The target was a CobQ/CobB/MinD/ParA nucleotide binding domain-containing protein from Roseburia, possibly represented here by a single domain. The binding site combined helical surfaces, a short stretch of strand and neighboring loops, and the binder was a helical miniprotein of 63 residues.

Target sequence: MGSFAGREPAKRTVGVLGSERGVGVTQFCVALANFISLESGSNVQLLDVSGTGQLARVPVTADKRLFGVTYFADVDKKQIPALMSRDYDYMILDLGSDRSCNYAEFLRCTKKIVVGSFCLWKRQAYDDLMQFVKNEAGYTDWEFCALFGKKEDKKEFKKRYGVPLRAIPFLQDPYELGREDFLFLKEFTRGI

Starting binder sequence: MSLIDRGLRIAREHGNELAIRQFERFRRILANNPEDPEFIRFESRRARDLVRQVFREARERER

Structure prediction before any mutation:
């Protein structure tokens, strides 16, 4: 039994895990999902597994859609296996910032994204997360993203952890992308 | 009347704040930034999708 070598794409699950609360995980997930849906026409689902309730505020239609993305606003992590067996092209999981709760779910995703902040008082939480994950198998394939990551921060991060840091834009409103935000997402999504 | 103008009218009639903001933003993008065709195509797809959503919701309310 060889690998599936045909043209048919595998489903993609994208897990997003934050270093702490307030680092833009939910905004990033919404922007990413919306971009993929509109740019590729893919069937995109966004699951709020964070426990924060933030996605319940999205003004979806009766069928739970907005801009081609289907929203699952309050997902118990026990529901994830059943949802992953359904039809979709991309499933994006907002896994929140409590790695004690959703880490196993994060590891099962085909693409793993960490989001944090390099603001002065938030950097330590990112470093703590890195100490937690640095010995994980496959760690070097993850995407490590930060708000406010400067050029010097990227150099230090790469030196310290052996993986690149990607600076991400601050997305005050993920439905109101500027041109620079669009260009970032276009390049970022080539790796997903 | 363009589809965007019709969508905006219906969004205002129903108090659809997200759609109002998005249509007004799209009009500003067209007015101010014509030299980035990929960005304009992306935003046009967003606007067209929103028009369909607004019309669908208006139709469902009228029953």
């Amino acid at each position: 039994m060889g690998s599936f070598a045909g043209r048919e794409p595998a489903k993609r699950t994208v897990g997003v895990l934050g270093s702490e609360r307030g680092v833009g995980v939910t905004q990033f997930c919404v922007a990413l999902a919306n971009f993929i849906s509109l740019e590729s026409g893919s069937n995109v689902q966004l699951l709020d597994v964070s426990g924060t309730g933030q996605l319940a505020r999205v003004p979806v239609t009766a069928d739970k859609r907005l801009f081609g993305v289907t929203y699952f606003a309050d997902v118990d992590k026990k529901q994830i296996p059943a949802l992953m067996s359904r039809d979709y092209d991309y499933m994006i999981l907002d896994l929140g910032s409590d790695r004690s709760c959703n880490y196993a779910e994060f590891l099962r995703c085909t693409k793993k994204i960490v989001v944090g902040s390099f603001c002065l008082w938030k950097r330590q939480a990112y470093d703590d997360l890195m100490q937690f994950v640095k010995n994980e198998a496959g760690y070097t394939d993850w995407e490590f993203c930060a708000l406010f990551g400067k050029k010097e921060d990227k150099k230090e991060f790469k030196k310290r952890y052996g993986v690149p840091l990607r600076a991400i834009p601050f997305l005050q409103d993920p439905y109101e992308l500027g041109r620079e935000d669009f260009l970032f997402l276009k390049e970022f999504t080539r790796g997903i | 009347m363009s589809l965007i103008d019709r969508g905006l009218r219906i969004a205002r009639e129903h108090g659809n704040e997200l759609a109002i903001r998005q249509f007004e933003r799209f009009r500003r993008i067209l007015a101010n930034n014509p030299e980035d065709p990929e960005f304009i195509r992306f935003e046009s797809r967003r606007a067209r999708d929103l028009v369909r959503q607004v019309f669908r919701e208006a139709r469902e309310r009228e029953r």

All structures and binding outcomes were computed, and none was measured. Each variant was made from and compared with the baseline, the best design up to that point. Every change was in the binder.

## Variant 1

The combination of N33D, F42T and E57L was predicted to diminish affinity greatly relative to the starting baseline. No reliable bound structure emerged. Binder F42, in helix 3, had packed against target F35, L38, L177 and F182, whereas N33 and E57 had made little or no contact. Removing the ring was a plausible cause, but was not tested separately.

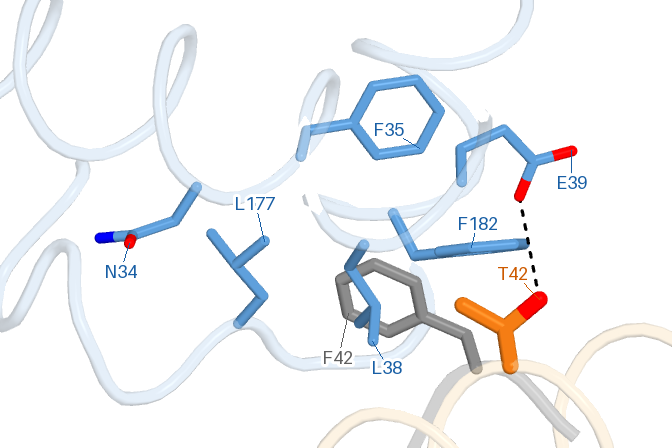
F42T is shown near target F35, L38, L177 and F182, with the old side chain gray, the new one orange and target residues blue. Here and below, any dashes link polar atoms that lie close in one sampled model; the text counts only contacts that most of the models share.

## Variant 2

Swapped into the baseline, R46H severely impaired predicted binding. Like arginine, histidine at this helix 3 position lay against target L38 and F67. However, binder F42 lost target L177 and binder Q22 lost target F67, while binder E57 gained target T61. The shorter, stiffer side chain may have shifted how the helix sat.

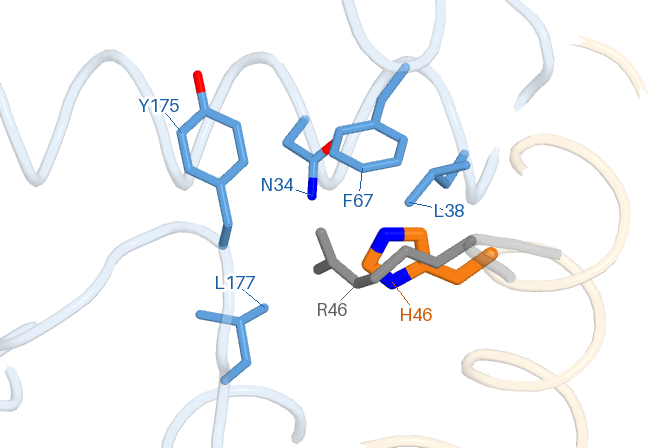
R46H is shown with target L38, F67 and Y175.

## Variant 3

Versus the baseline, a variant carrying E38A, F39Y and R46M in helix 3 was predicted to bind better. Binder A38 still touched target F182 but gave up the salt bridge to target K186. Binder Y39 kept the packing on target G178, R179 and F182 and added a hydrogen bond to the backbone of target L177. Binder M46 met target L38 and F67 without placing a charge beside them. Binder Q22 stopped packing on target F67 and Y175.

The added hydrogen bond and the nonpolar methionine could both have helped, but their contributions could not be separated. All three changes entered the baseline.

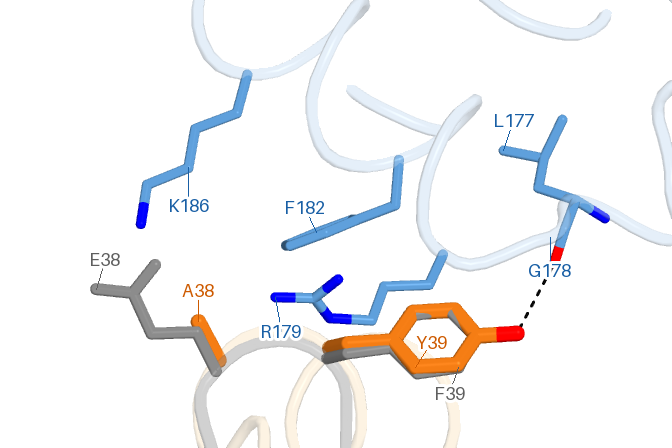
F39Y and E38A are shown with target L177, G178, R179, F182 and K186.

## Variant 4

Within helix 3, Q53W left predicted affinity about the same. Tryptophan kept the contact with target T61 and also reached target L66, but binder Q22 lost its hydrogen bond to the backbone of target Y175. Gain and loss may have cancelled, and Q53 was kept.

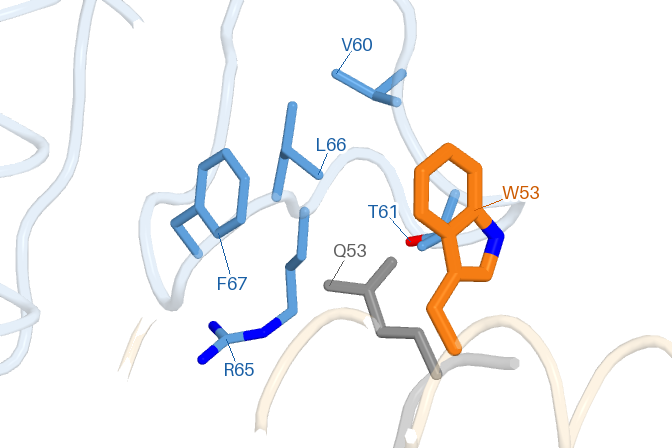
Q53W is shown with target T61, L66 and F67.

## Variant 5

With R25V, Y39R and E57S, computed affinity fell far below the baseline. The complex could not be modelled with confidence. Binder R25, in helix 2, had packed on target E176 and hydrogen-bonded to the backbone of target L177, a bond that a valine side chain cannot make. Arginine at binder position 39 would also have brought a like charge near target R179. Either could have contributed, while binder E57 had only grazed target T61.

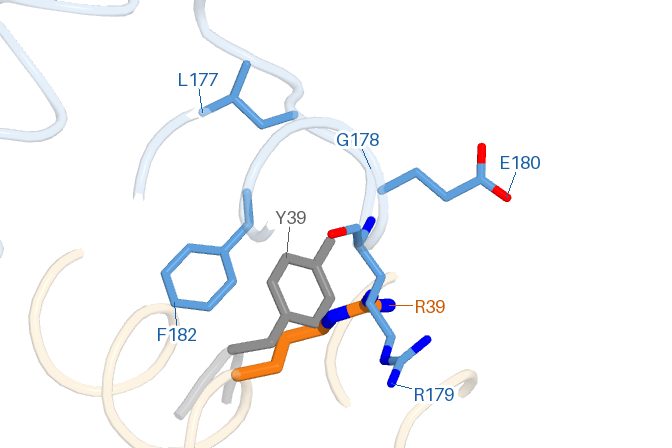
Y39R, laid onto the earlier design's pose, is shown with target L177, G178, R179 and F182.

## Variant 6

Introduced together, D36E, Y39H and L50F sharply weakened predicted binding. No dependable pose was found. The changes lengthened the loop residue that paired with target R179, shrank the ring lying on target G178, R179 and F182, and added bulk against target F67. Each preserved some of the original chemistry, suggesting that shape mattered at one or more of these positions.

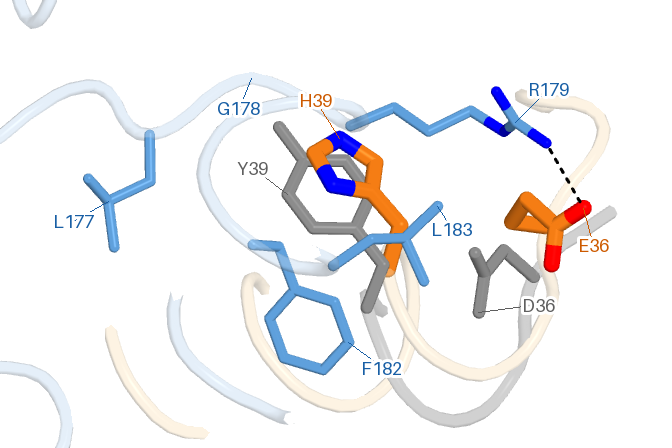
Y39H and D36E are shown with target L177, G178, R179 and F182.

## Variant 7

The variant with R25N, A38L and R45K was expected to bind far worse than the baseline. Its placement on the target was uncertain. Asparagine may have been too short to reach the backbone of target L177, and leucine may have crowded target F182. Lysine kept the charge with which binder R45, in helix 3, had paired with target E39, but lacked its broad guanidinium group. The effects were not separable.

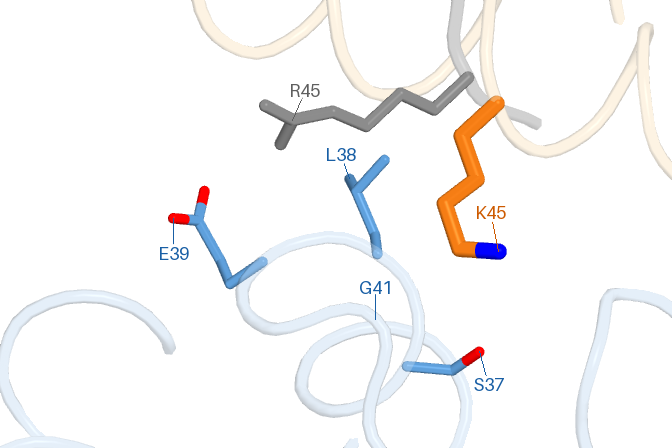
R45K is shown with target L38 and E39.

## Variant 8

In helix 3, E43I decreased predicted affinity. Both side chains made only marginal contact with target L177. Elsewhere, binder L18 lost target L66, binder F42 lost target E39, and binder Q22 lost its hydrogen bond to target Y175. The effect appeared indirect, since the local contact did not explain it.

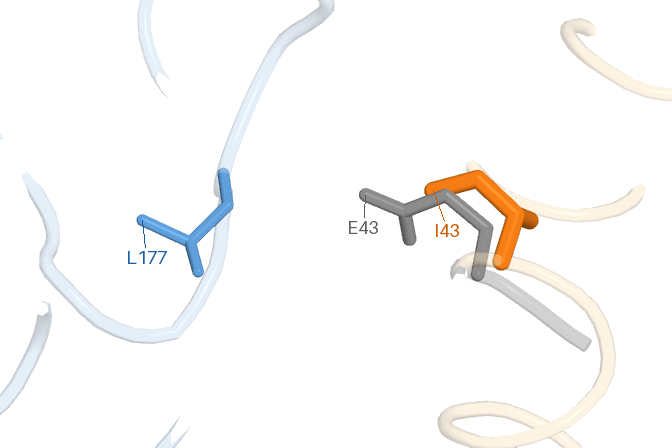
E43I is shown beside target L177.

## Variant 9

For F42I, predicted affinity was greatly diminished. No convincing complex was obtained. In the baseline, the binder's phenylalanine contacted target F35, L38, E39, L177 and F182. Isoleucine is also hydrophobic, but its compact, branched shape probably could not span this largely nonpolar pocket.

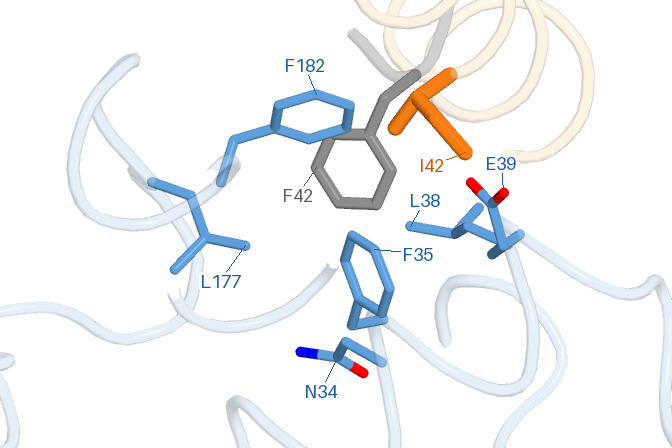
F42I is shown with target F35, L38, E39, L177 and F182.

## Variant 10

Placed in helix 2, R21F strongly impaired modelled binding. The binder had no well-defined pose. Arginine had formed a salt bridge with target E176, which phenylalanine cannot do, so this acidic part of the loop appeared to need a charged partner.

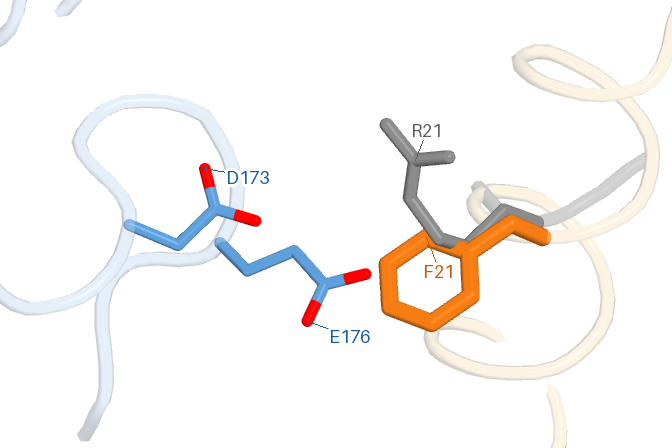
R21F is shown with target D173 and E176.

## Variant 11

Compared with the baseline, D36S was predicted to bind worse. Serine in this binder loop still touched target R179, but the salt bridge was gone. With no other contacts altered, the lost charge pairing was the likely cause.

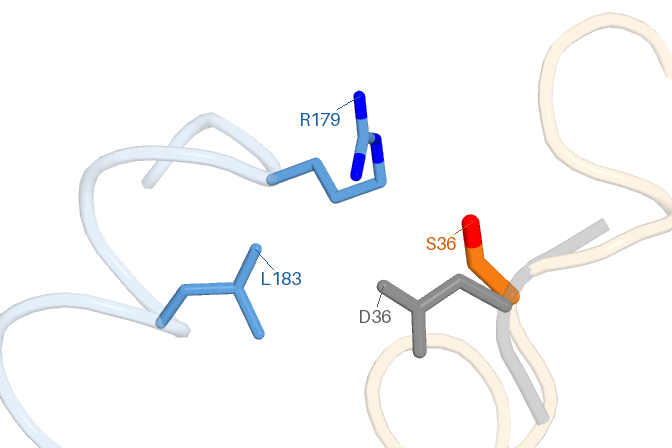
D36S is shown with target R179 and L183.

## Variant 12

The F42A change caused a large decrease in predicted affinity. No trustworthy bound arrangement remained. Reducing the ring to a methyl group presumably left the space among target F35, L38, L177 and F182 unfilled.

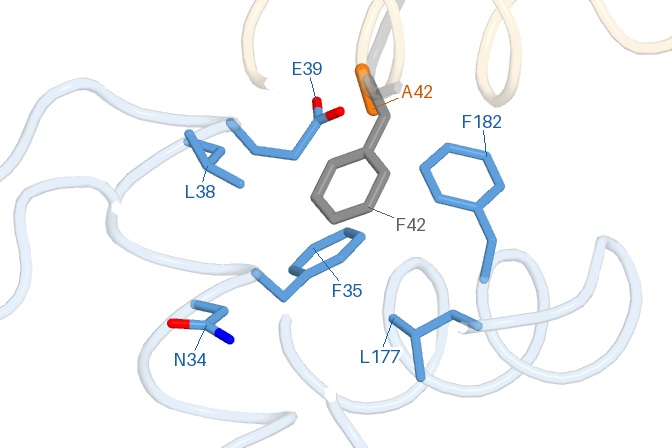
F42A, laid onto the earlier design's pose, is shown with target F35, L38, L177 and F182.

## Variant 13

With M46N, computed affinity dropped steeply. The binding mode was unresolved. Asparagine is short and polar, probably a poor match for target L38 and F67. Together with the histidine result, this suggested that the position needed the long, flexible chain that methionine and arginine share.

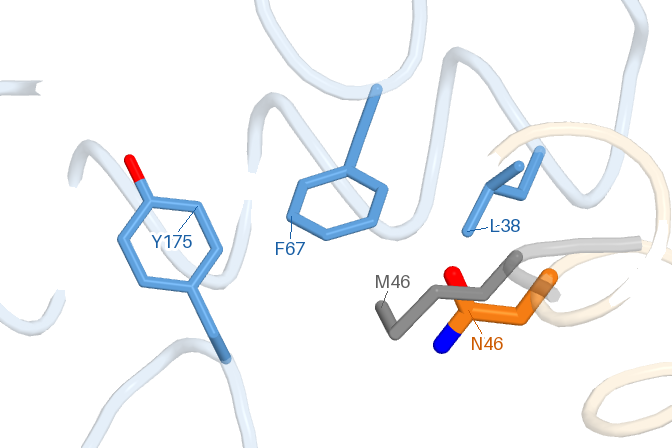
M46N is shown with target L38, F67 and Y175.

## Variant 14

Swapped in together, R25T, Y39W and L50V severely impaired predicted binding. No credible pose resulted. Threonine lacked arginine's reach toward target E176 and L177, tryptophan replaced the tyrosine hydroxyl with a larger ring system, and valine offered less surface to target F67. Any of these could have been responsible.

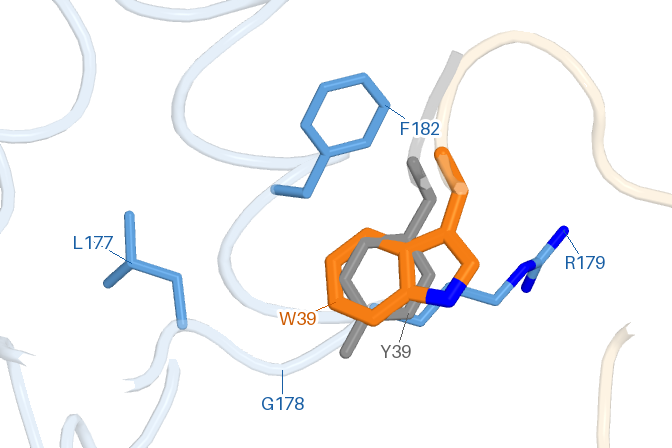
Y39W is shown with target L177, G178, R179 and F182.

## Variant 15

Versus the baseline, F42L was predicted to bind far worse. The complex was again poorly defined. Leucine is a conservative substitute, yet it fared like isoleucine and alanine. Hydrophobicity alone therefore seemed insufficient between target F35 and F182, where the size and flat face of an aromatic ring probably mattered.

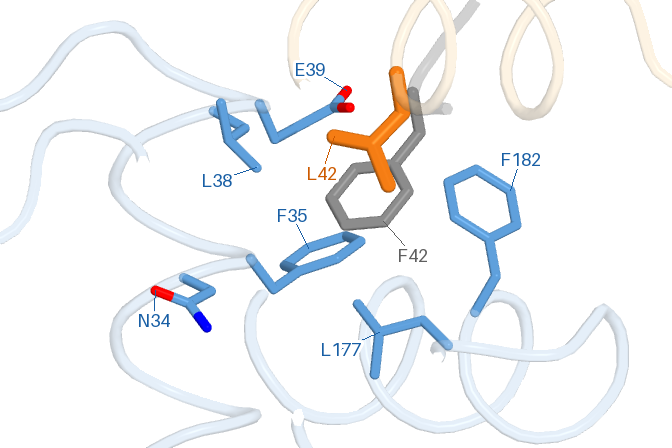
F42L is shown with target F35, L38, L177 and F182.

## Variant 16

Within helix 3, A38P, M46F and D49S together greatly decreased expected affinity. The binder could not be placed reliably. Proline may have distorted the start of the helix, and phenylalanine may have been too rigid to fit against target L38 and F67. Serine shortened a residue that had packed on target F67 and hydrogen-bonded to its backbone. No single cause could be assigned.

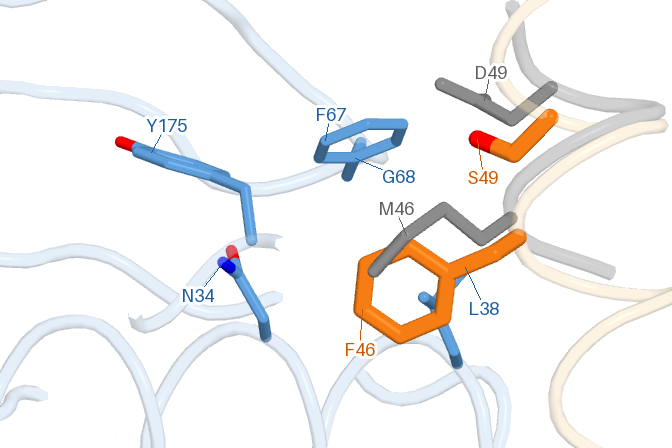
M46F and D49S are shown with target L38, F67, G68 and Y175.

## Variant 17

For L18F, predicted affinity improved over the baseline. Leucine at this helix 2 position had packed on target P59 and L66. Phenylalanine kept both contacts and extended to target F67 and Y175, while binder M46 also gained target Y175. The larger ring apparently joined these residues into a more continuous hydrophobic cluster. The change was carried forward.

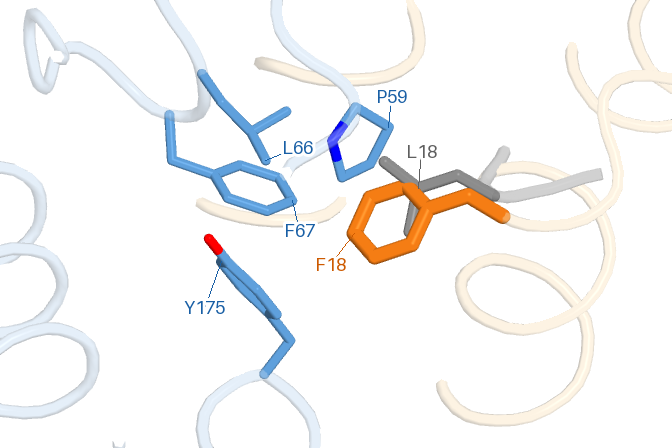
L18F is shown with target P59, L66, F67 and Y175.

## Variant 18

Added at the start of helix 3, P37E did not appreciably alter predicted binding. Proline had made no stable contact, whereas glutamate packed on target R179 and formed a salt bridge with it. However, binder D36 no longer packed on that arginine, binder R45 lost target L38, and binder R25 lost its hydrogen bond to target L177. These losses may have offset the new pairing, and P37 was kept.

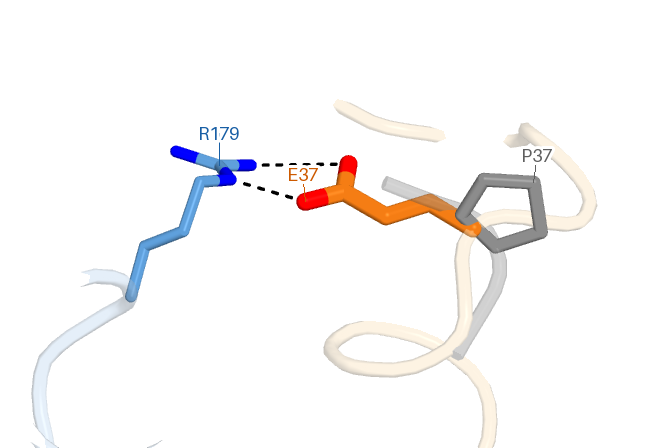
P37E is shown with target R179.

## Final design and target preferences

The best design was variant 17, carrying L18F, E38A, F39Y and R46M. It had a confidently modelled interface and was predicted to bind far better than the starting design.

Final binder sequence: MSLIDRGLRIAREHGNEFAIRQFERFRRILANNPEDPAYIRFESRMARDLVRQVFREARERER

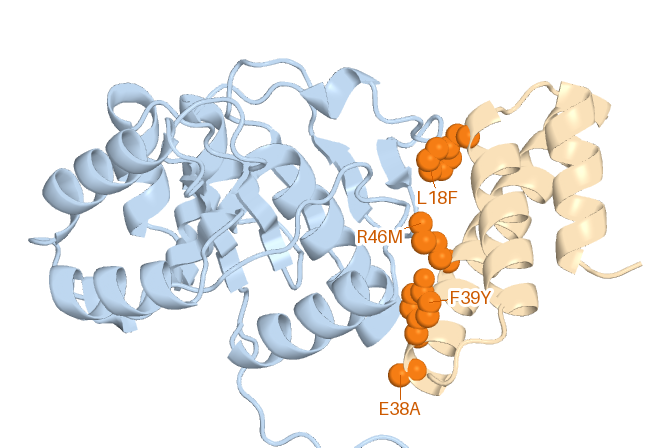
The final complex is shown with the target pale blue, the binder pale orange and the side chains differing from the start as orange spheres.

The predictions favored two aromatic anchors on the binder: F42 among target F35, L38, L177 and F182, and F18 against target P59, L66, F67 and Y175. Binder position 46 suited a long, flexible side chain such as methionine beside target L38 and F67. Around this core, the predictions favored opposite charges, with binder R21 facing target E176 and binder D36 facing target R179.

The best model also had binder Y39, R25 and D49 hydrogen-bonding to the target backbone, R45 pairing with target E39, and A38 and L50 packing on target F182 and F67, respectively. These positions were changed only in combination, so their individual needs were less certain.

The predictions argued against smaller aliphatic residues at binder position 42, histidine or asparagine at 46, isoleucine at 43, and loss of charge at 21 or 36. Extra contacts from positions 37 and 53 came with losses elsewhere and brought no predicted gain.